Researcher: The target is GlnR, a bacterial helix-turn-helix transcriptional regulator. The site is mostly helical, with some loop residues, and the binder is a nanobody.

Target sequence: MSLSKITAHMVKIDPDMPLYSIGVVEDILGIPQRILRTYEEKGVIRPSRSDTNRRLYSQTDLSKIQYVHYLTHIKKVNLSGVKEIFDLLGKIPAEAREIILAESEQEIQALSEEKKKILHEGAEDIEKEILTK

Starting nanobody: DVQLVESGGGVVQPGGSLRLSCVASGYTISSRDMGWYRQAPGKEREKVAHINKYGDTLYADSAKGRFTISRDESKNTVYLQMNSLRPEDTAAYYCRALGSFLFFEYWGQGTLVTVSS

This is the structural model for those sequences.
């Protein structure tokens, strides 16, 4: 499933509706299911459950997961620290919160574009870039 | 700080029309998800209409074909055009904005719409 096709699909969906299985979330965000399960187990993300007890995520959940992963894997904040950051964000004025989050969103978007660029290049070029990083 | 201020409510006869406005301050509505909700006395608040950051719209079944959500980015305003109003549309109408990452939300204080015969 191409990243552009996934993005177009998400644009048409109610952001509050729990629609995405854990495998689809992994495909969209590039985050292993094991990590997604850990976010739920530690109480950072609480997805809905289907009638057959499968995890269902909303767009709102996906966005929160994206930010959590950015904090844990880019900013090297443990999950306890993530919870403290969420608590602090909820206590500051909304305008300041939106500025802080918009800056993080821009950084996350830039990383996503770089990943697309790497995948668009040949396999040998991708391996060379990975080895030098 | 972020404020959403609704206006345009009032009393109207069945079959009539109203246009609700939601003016945002401290918050730019461009490229943001916005919505209209309503709450009738004794009932739970329900989604009426939603416009995502790309301009795609969704409507509750009760609103389809009668209501239109739109935005004017130059005025930082979201509208709900309500046509063919019915007594069951009587409610307080609330504007909702979703912040960055779609998980913080902001609400207006509401505007009252009464549809009476």
């Amino acid at each position: 499933m191409s990243l552009s096709k996934i993005t177009a699909h998400m644009v048409k969906i109610d952001p509050d509706m729990p629609l995405y299985s854990i495998g689809v979330v992994e495909d969209i965000l590039g985050i292993p299911q094991r990590i997604l399960r850990t976010y739920e187990e530690k109480g950072v993300i609480r997805p809905s459950r289907s009638d057959t007890n499968r995890r269902l995520y909303s767009q709102t959940d996906l966005s929160k997961i994206q930010y959590v992963h950015y904090l844990t894997h880019i900013k090297k904040v443990n999950l306890s620290g993530v919870k403290e950051i969420f608590d602090l964000l909820g206590k500051i004025p909304a305008e300041a919160r939106e500025i802080i989050l918009a800056e993080s969103e821009q950084e996350i978007q830039a990383l996503s574009e770089e990943k697309k660029k790497i995948l668009h290049e040949g396999a040998e070029d991708i391996e060379k870039e990975i080895l030098t990083k | 700080d972020v404020q959403l201020v609704e206006s345009g409510g009032g009393v109207v006869q069945p079959g009539g029309s109203l246009r609700l406005s939601c003016v945002a301050s401290g918050y730019t509505i461009s490229s943001r998800d916005m919505g209209w909700y309503r709450q009738a006395p004794g009932k739970e608040r329900e989604k009426v209409a939603h416009i995502n950051k790309y301009g795609d719209t969704l409507y509750a079944d009760s609103a389809k074909g009668r209501f239109t959500i739109s935005r004017d980015e130059s005025k930082n305003t979201v509208y709900l055009q309500m046509n063919s109003l019915r007594p069951e549309d009587t409610a307080a109408y609330y504007c909702r904005a979703l912040g960055s990452f779609l998980f913080f939300e902001y609400w207006g204080q509401g505007t009252l719409v009464t549809v009476s015969s």

How do they meet?

Modeller: Every structure and effect on binding here is computed, not measured. With each chain numbered sequentially, the binder's CDR3 lies against target residues including Tyr67, Phe86, Arg97, Glu98 and Leu101. CDR2 and nearby framework meet the target between Val11 and Asp16.

Researcher: What does S100P do in CDR3?

Modeller: It ranks worse than the starting design. Binder Ser100 hydrogen-bonds to target Glu98 through both backbone and side chain. Proline still touches target Glu98 and Leu101 but makes neither bond, and its lack of a backbone NH may be the problem.

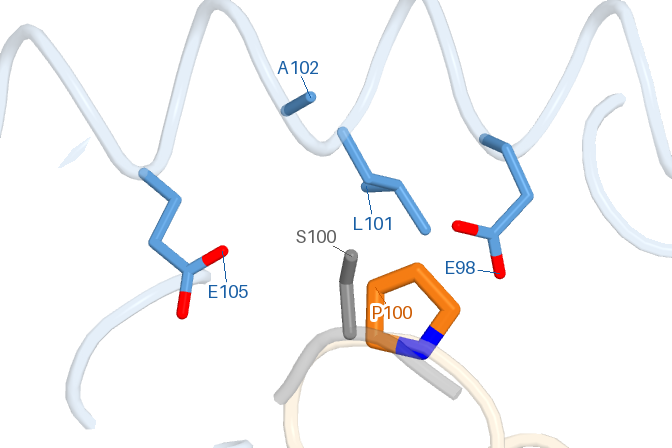
S100P, with the old side chain gray, the new one orange, and target residues including Glu98 and Leu101 blue. These views use one predicted model apiece and draw its polar contacts as dashes; the discussion ignores those that don't recur across predictions.

Researcher: And F101L, next door?

Modeller: Predicted affinity rises, making this variant the incumbent, the design that further substitutions build on. Leucine keeps the backbone hydrogen bond to target Ser63 and the packing against Tyr67, Leu101 and Glu105, but gives up phenylalanine's packing on target Ser63, Ser104 and Ile108. CDR2 contacts also shift. None of this clearly explains the gain.

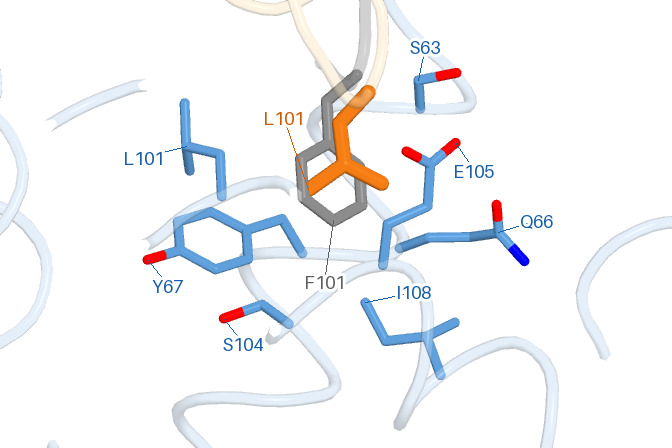
F101L beside target Ser63, Tyr67, Leu101 and Glu105.

Researcher: What about the same exchange further along CDR3, F103L?

Modeller: It ranks better and is carried forward. Both side chains sit against target Lys64, Tyr67, Phe86 and Leu101, so leucine may simply fit this largely hydrophobic patch more comfortably. Meanwhile, binder Leu101 trades its contact with target Leu101 for one with Ile108.

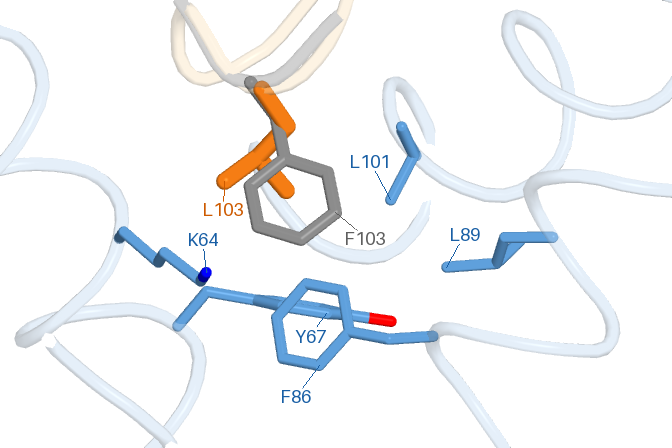
F103L among target Lys64, Tyr67, Phe86 and Leu101.

Researcher: How does S100A fare?

Modeller: This variant is predicted to bind more tightly and becomes the incumbent. Alanine loses the hydroxyl's bond to target Glu98 but, unlike proline, keeps the backbone bond. It touches target Ala102 as well as Leu101, and binder Leu101 gains a backbone hydrogen bond to target Glu105. A small nonpolar side chain with a free backbone NH seems to suit this spot.

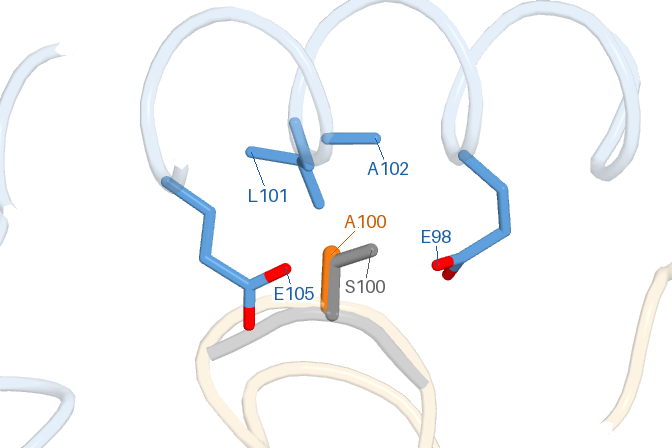
S100A with target Glu98, Leu101 and Ala102.

Researcher: And a longer side chain there, A100M?

Modeller: Predicted affinity falls, so alanine stays. Methionine retains alanine's contacts and also reaches target Glu105, but that glutamate loses its salt bridge to binder Arg32 and its hydrogen bond to the backbone of binder Leu101. The added bulk probably disturbs these polar pairings.

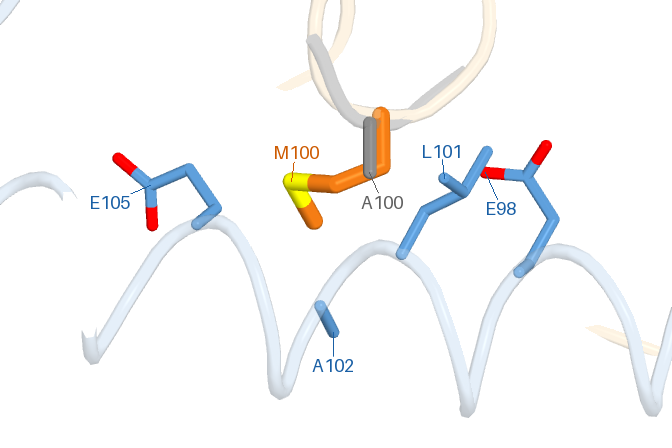
A100M near target Glu98, Ala102 and Glu105.

Researcher: What happens with F104N in CDR3?

Modeller: It ranks far worse. Binder Phe104 rests against target Leu89, Gly90, Arg97 and Leu101. Asparagine keeps only the Arg97 packing, while hydrogen-bonding to target Arg97, Glu98 and the backbone of Ala94. The binder's N-terminus also loses contacts. New polar bonds apparently cannot replace the ring's hydrophobic packing.

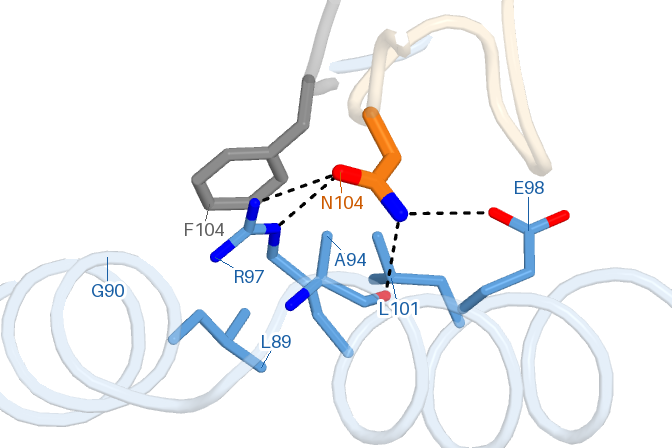
F104N with target Leu89, Ala94, Arg97 and Glu98.

Researcher: And F104L?

Modeller: Binding is predicted to be much weaker than the incumbent's. Of the ring's target partners, leucine holds only Arg97. Binder Leu103 also leaves target Phe86, and binder Tyr106 loses its hydrogen bond to target Arg97. Hydrophobicity alone seems insufficient without the ring's reach and flat shape, and phenylalanine stays.

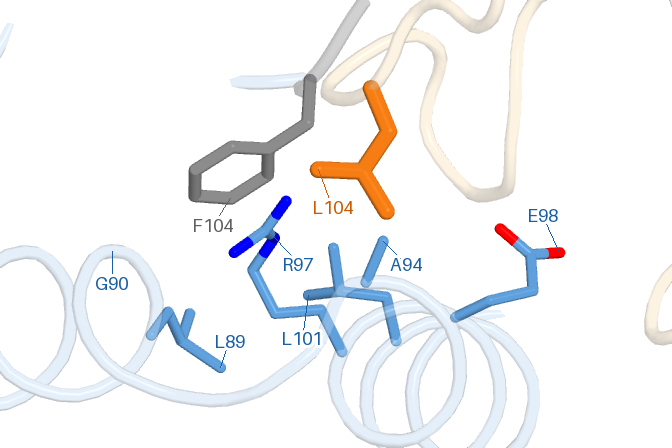
F104L beside target Leu89, Gly90, Arg97 and Leu101.

Researcher: What does the reversion L101F do in this background?

Modeller: It ranks worse, so leucine remains. The ring adds packing on target Ser63, Leu101 and Ser104, but the backbone hydrogen bond to Ser63 disappears, and binder Ala100 loses touch with target Ala102. In both backgrounds, phenylalanine touches more of the target yet ranks below leucine, perhaps because it crowds the site.

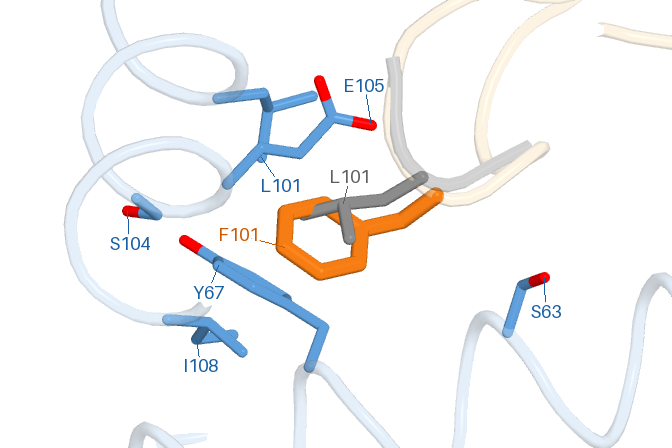
L101F among target Ser63, Tyr67, Ser104 and Ile108.

Researcher: How about G99N, also in CDR3?

Modeller: Predicted affinity falls sharply. Binder Gly99 only grazes target Glu98, whereas asparagine presses against it. Binder Tyr27 loses its contact with that glutamate, and binder Arg32 switches its salt bridge from target Glu105 to Glu98. A side chain this large may upset the surrounding network.

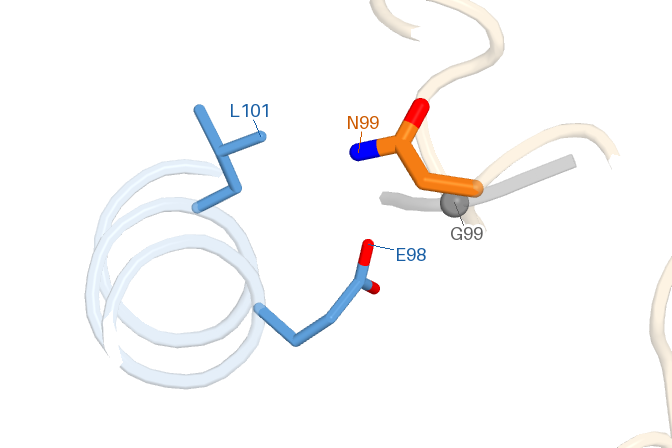
G99N next to target Glu98 and Leu101.

Researcher: What about Y106R, at the end of CDR3?

Modeller: That variant ranks far worse. Binder Tyr106 lies against target Ala94, Arg97 and Glu98 and hydrogen-bonds to the latter two. Arginine loses all of this and puts a positive charge near target Arg97, where repulsion is likely. Salt bridges rearrange elsewhere, apparently without compensating.

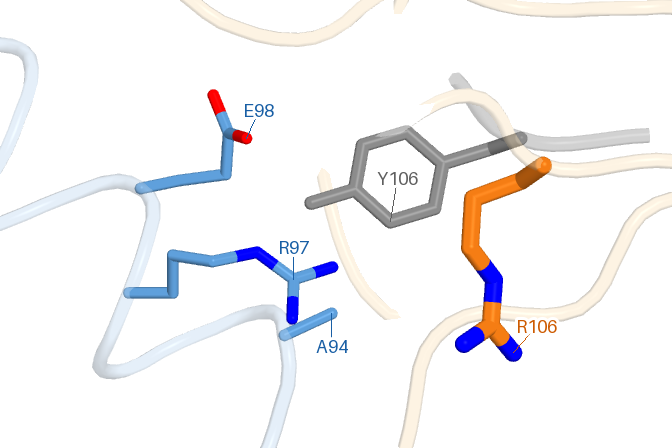
Y106R with target Ala94, Arg97 and Glu98.

Researcher: And L103V?

Modeller: It is predicted to bind more weakly. Valine still meets target Phe86 and Leu101 but no longer reaches Lys64 or Tyr67. It seems too short to span the patch that both leucine and phenylalanine cover.

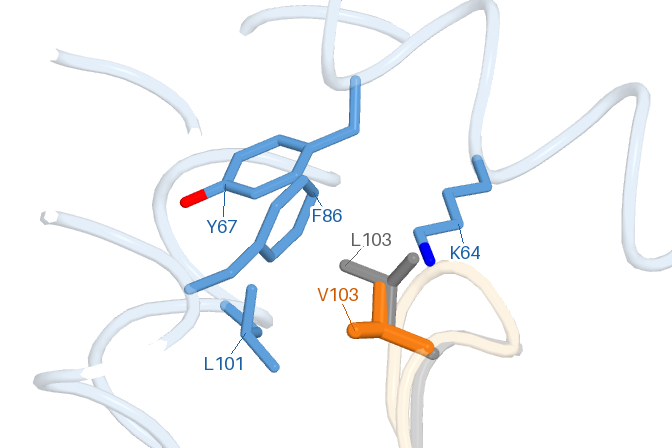
L103V among target Lys64, Tyr67, Phe86 and Leu101.

Researcher: Where does G99S rank?

Modeller: About level with the incumbent, which keeps its glycine. Serine only brushes target Glu98 and Leu101. Some contacts elsewhere lapse, but the bridge from binder Arg32 to target Glu105 survives. Serine may be small enough to avoid the rearrangement seen with asparagine.

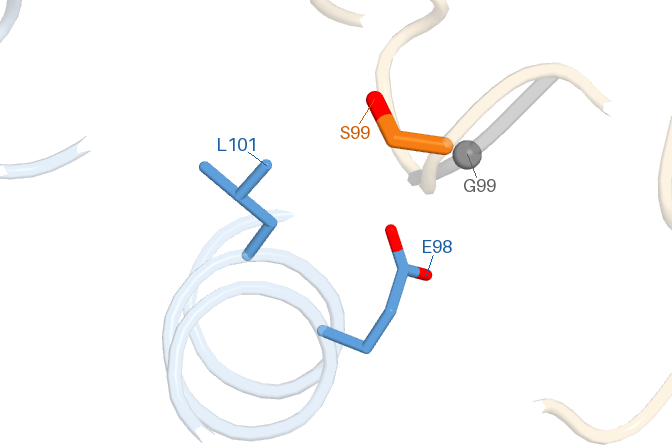
G99S beside target Glu98 and Leu101.

Researcher: Over in CDR2, what does D56E do?

Modeller: Predicted affinity is essentially unchanged, and aspartate stays. Binder Asp56 has no consistent partner in the incumbent. The longer glutamate keeps the charge and reaches target Ile13, a contact that appears to add little.

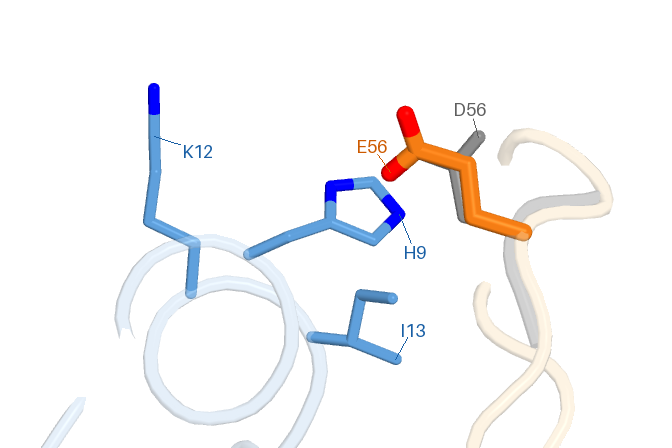
D56E near target His9, Lys12 and Ile13.

Researcher: And L102Y, back in CDR3?

Modeller: It ranks about the same, so the substitution is not kept. Tyrosine preserves leucine's packing against target Gln59, Thr60 and Ser63 and adds Pro15. This fairly polar surface seems to have room for a ring without rewarding it.

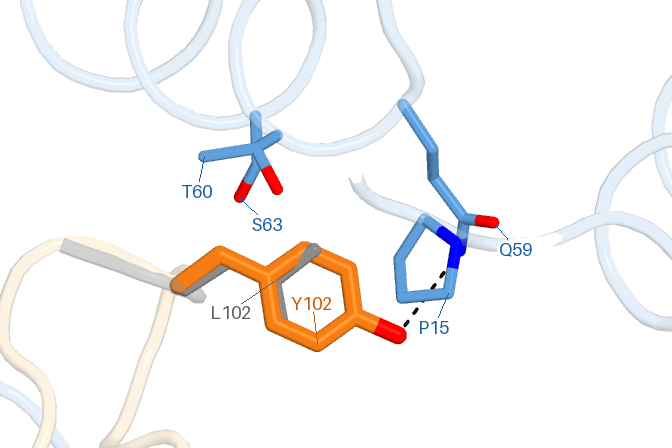
L102Y with target Pro15, Gln59, Thr60 and Ser63.

Researcher: What does L101S do?

Modeller: The variant is predicted to bind far more weakly. Binder Leu101 packs against target Tyr67, Glu105 and Ile108, and its backbone bonds to target Ser63 and Glu105. Serine loses all of these and touches only target Leu101. A sizeable hydrophobic side chain probably helps hold the loop where its backbone can bond.

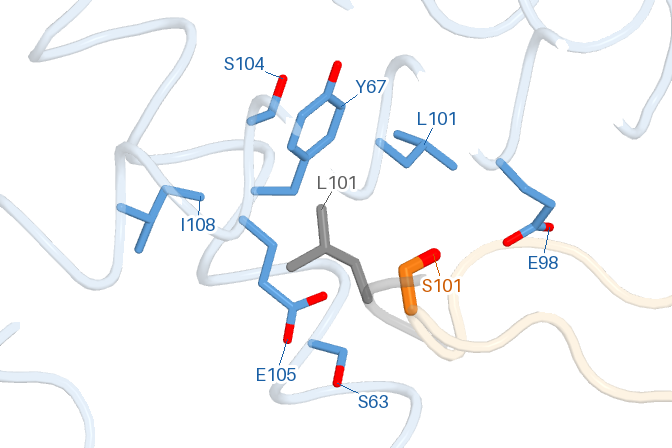
L101S among target Ser63, Tyr67, Leu101, Glu105 and Ile108.

Researcher: Which design ranks best overall?

Modeller: The one carrying S100A/F101L/F103L. It ranks far better than the start, and its interface is predicted with confidence.

Its sequence: DVQLVESGGGVVQPGGSLRLSCVASGYTISSRDMGWYRQAPGKEREKVAHINKYGDTLYADSAKGRFTISRDESKNTVYLQMNSLRPEDTAAYYCRALGALLLFEYWGQGTLVTVSS

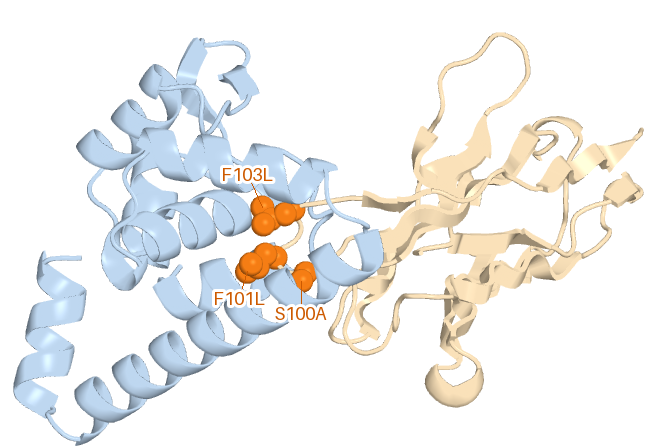
The whole final complex, with the target pale blue, the binder pale orange, and the S100A/F101L/F103L side chains as orange spheres.

Researcher: So what does this target want from a binder?

Modeller: The predictions favor a hydrophobic CDR3 with each side chain sized to its spot. On the binder, that means alanine at 100, its backbone bonded to target Glu98, and leucines at 101 and 103, both against target Tyr67. They favor keeping the binder's aromatic Phe104 and Tyr106 around target Arg97, and a very small residue, glycine or serine, at 99. Binder positions 56 and 102 tolerate the one substitution tried at each. Salt bridges from binder Arg32, Lys47 and Arg96 to acidic target residues complete the modelled interface, though no variant tests them directly.

The predictions disfavor proline or methionine at binder position 100, asparagine at 99, and phenylalanine at 101 or 103. They also argue against shrinking 101 to serine or 103 to valine, removing the ring at 104, and placing a positive charge at 106 beside target Arg97.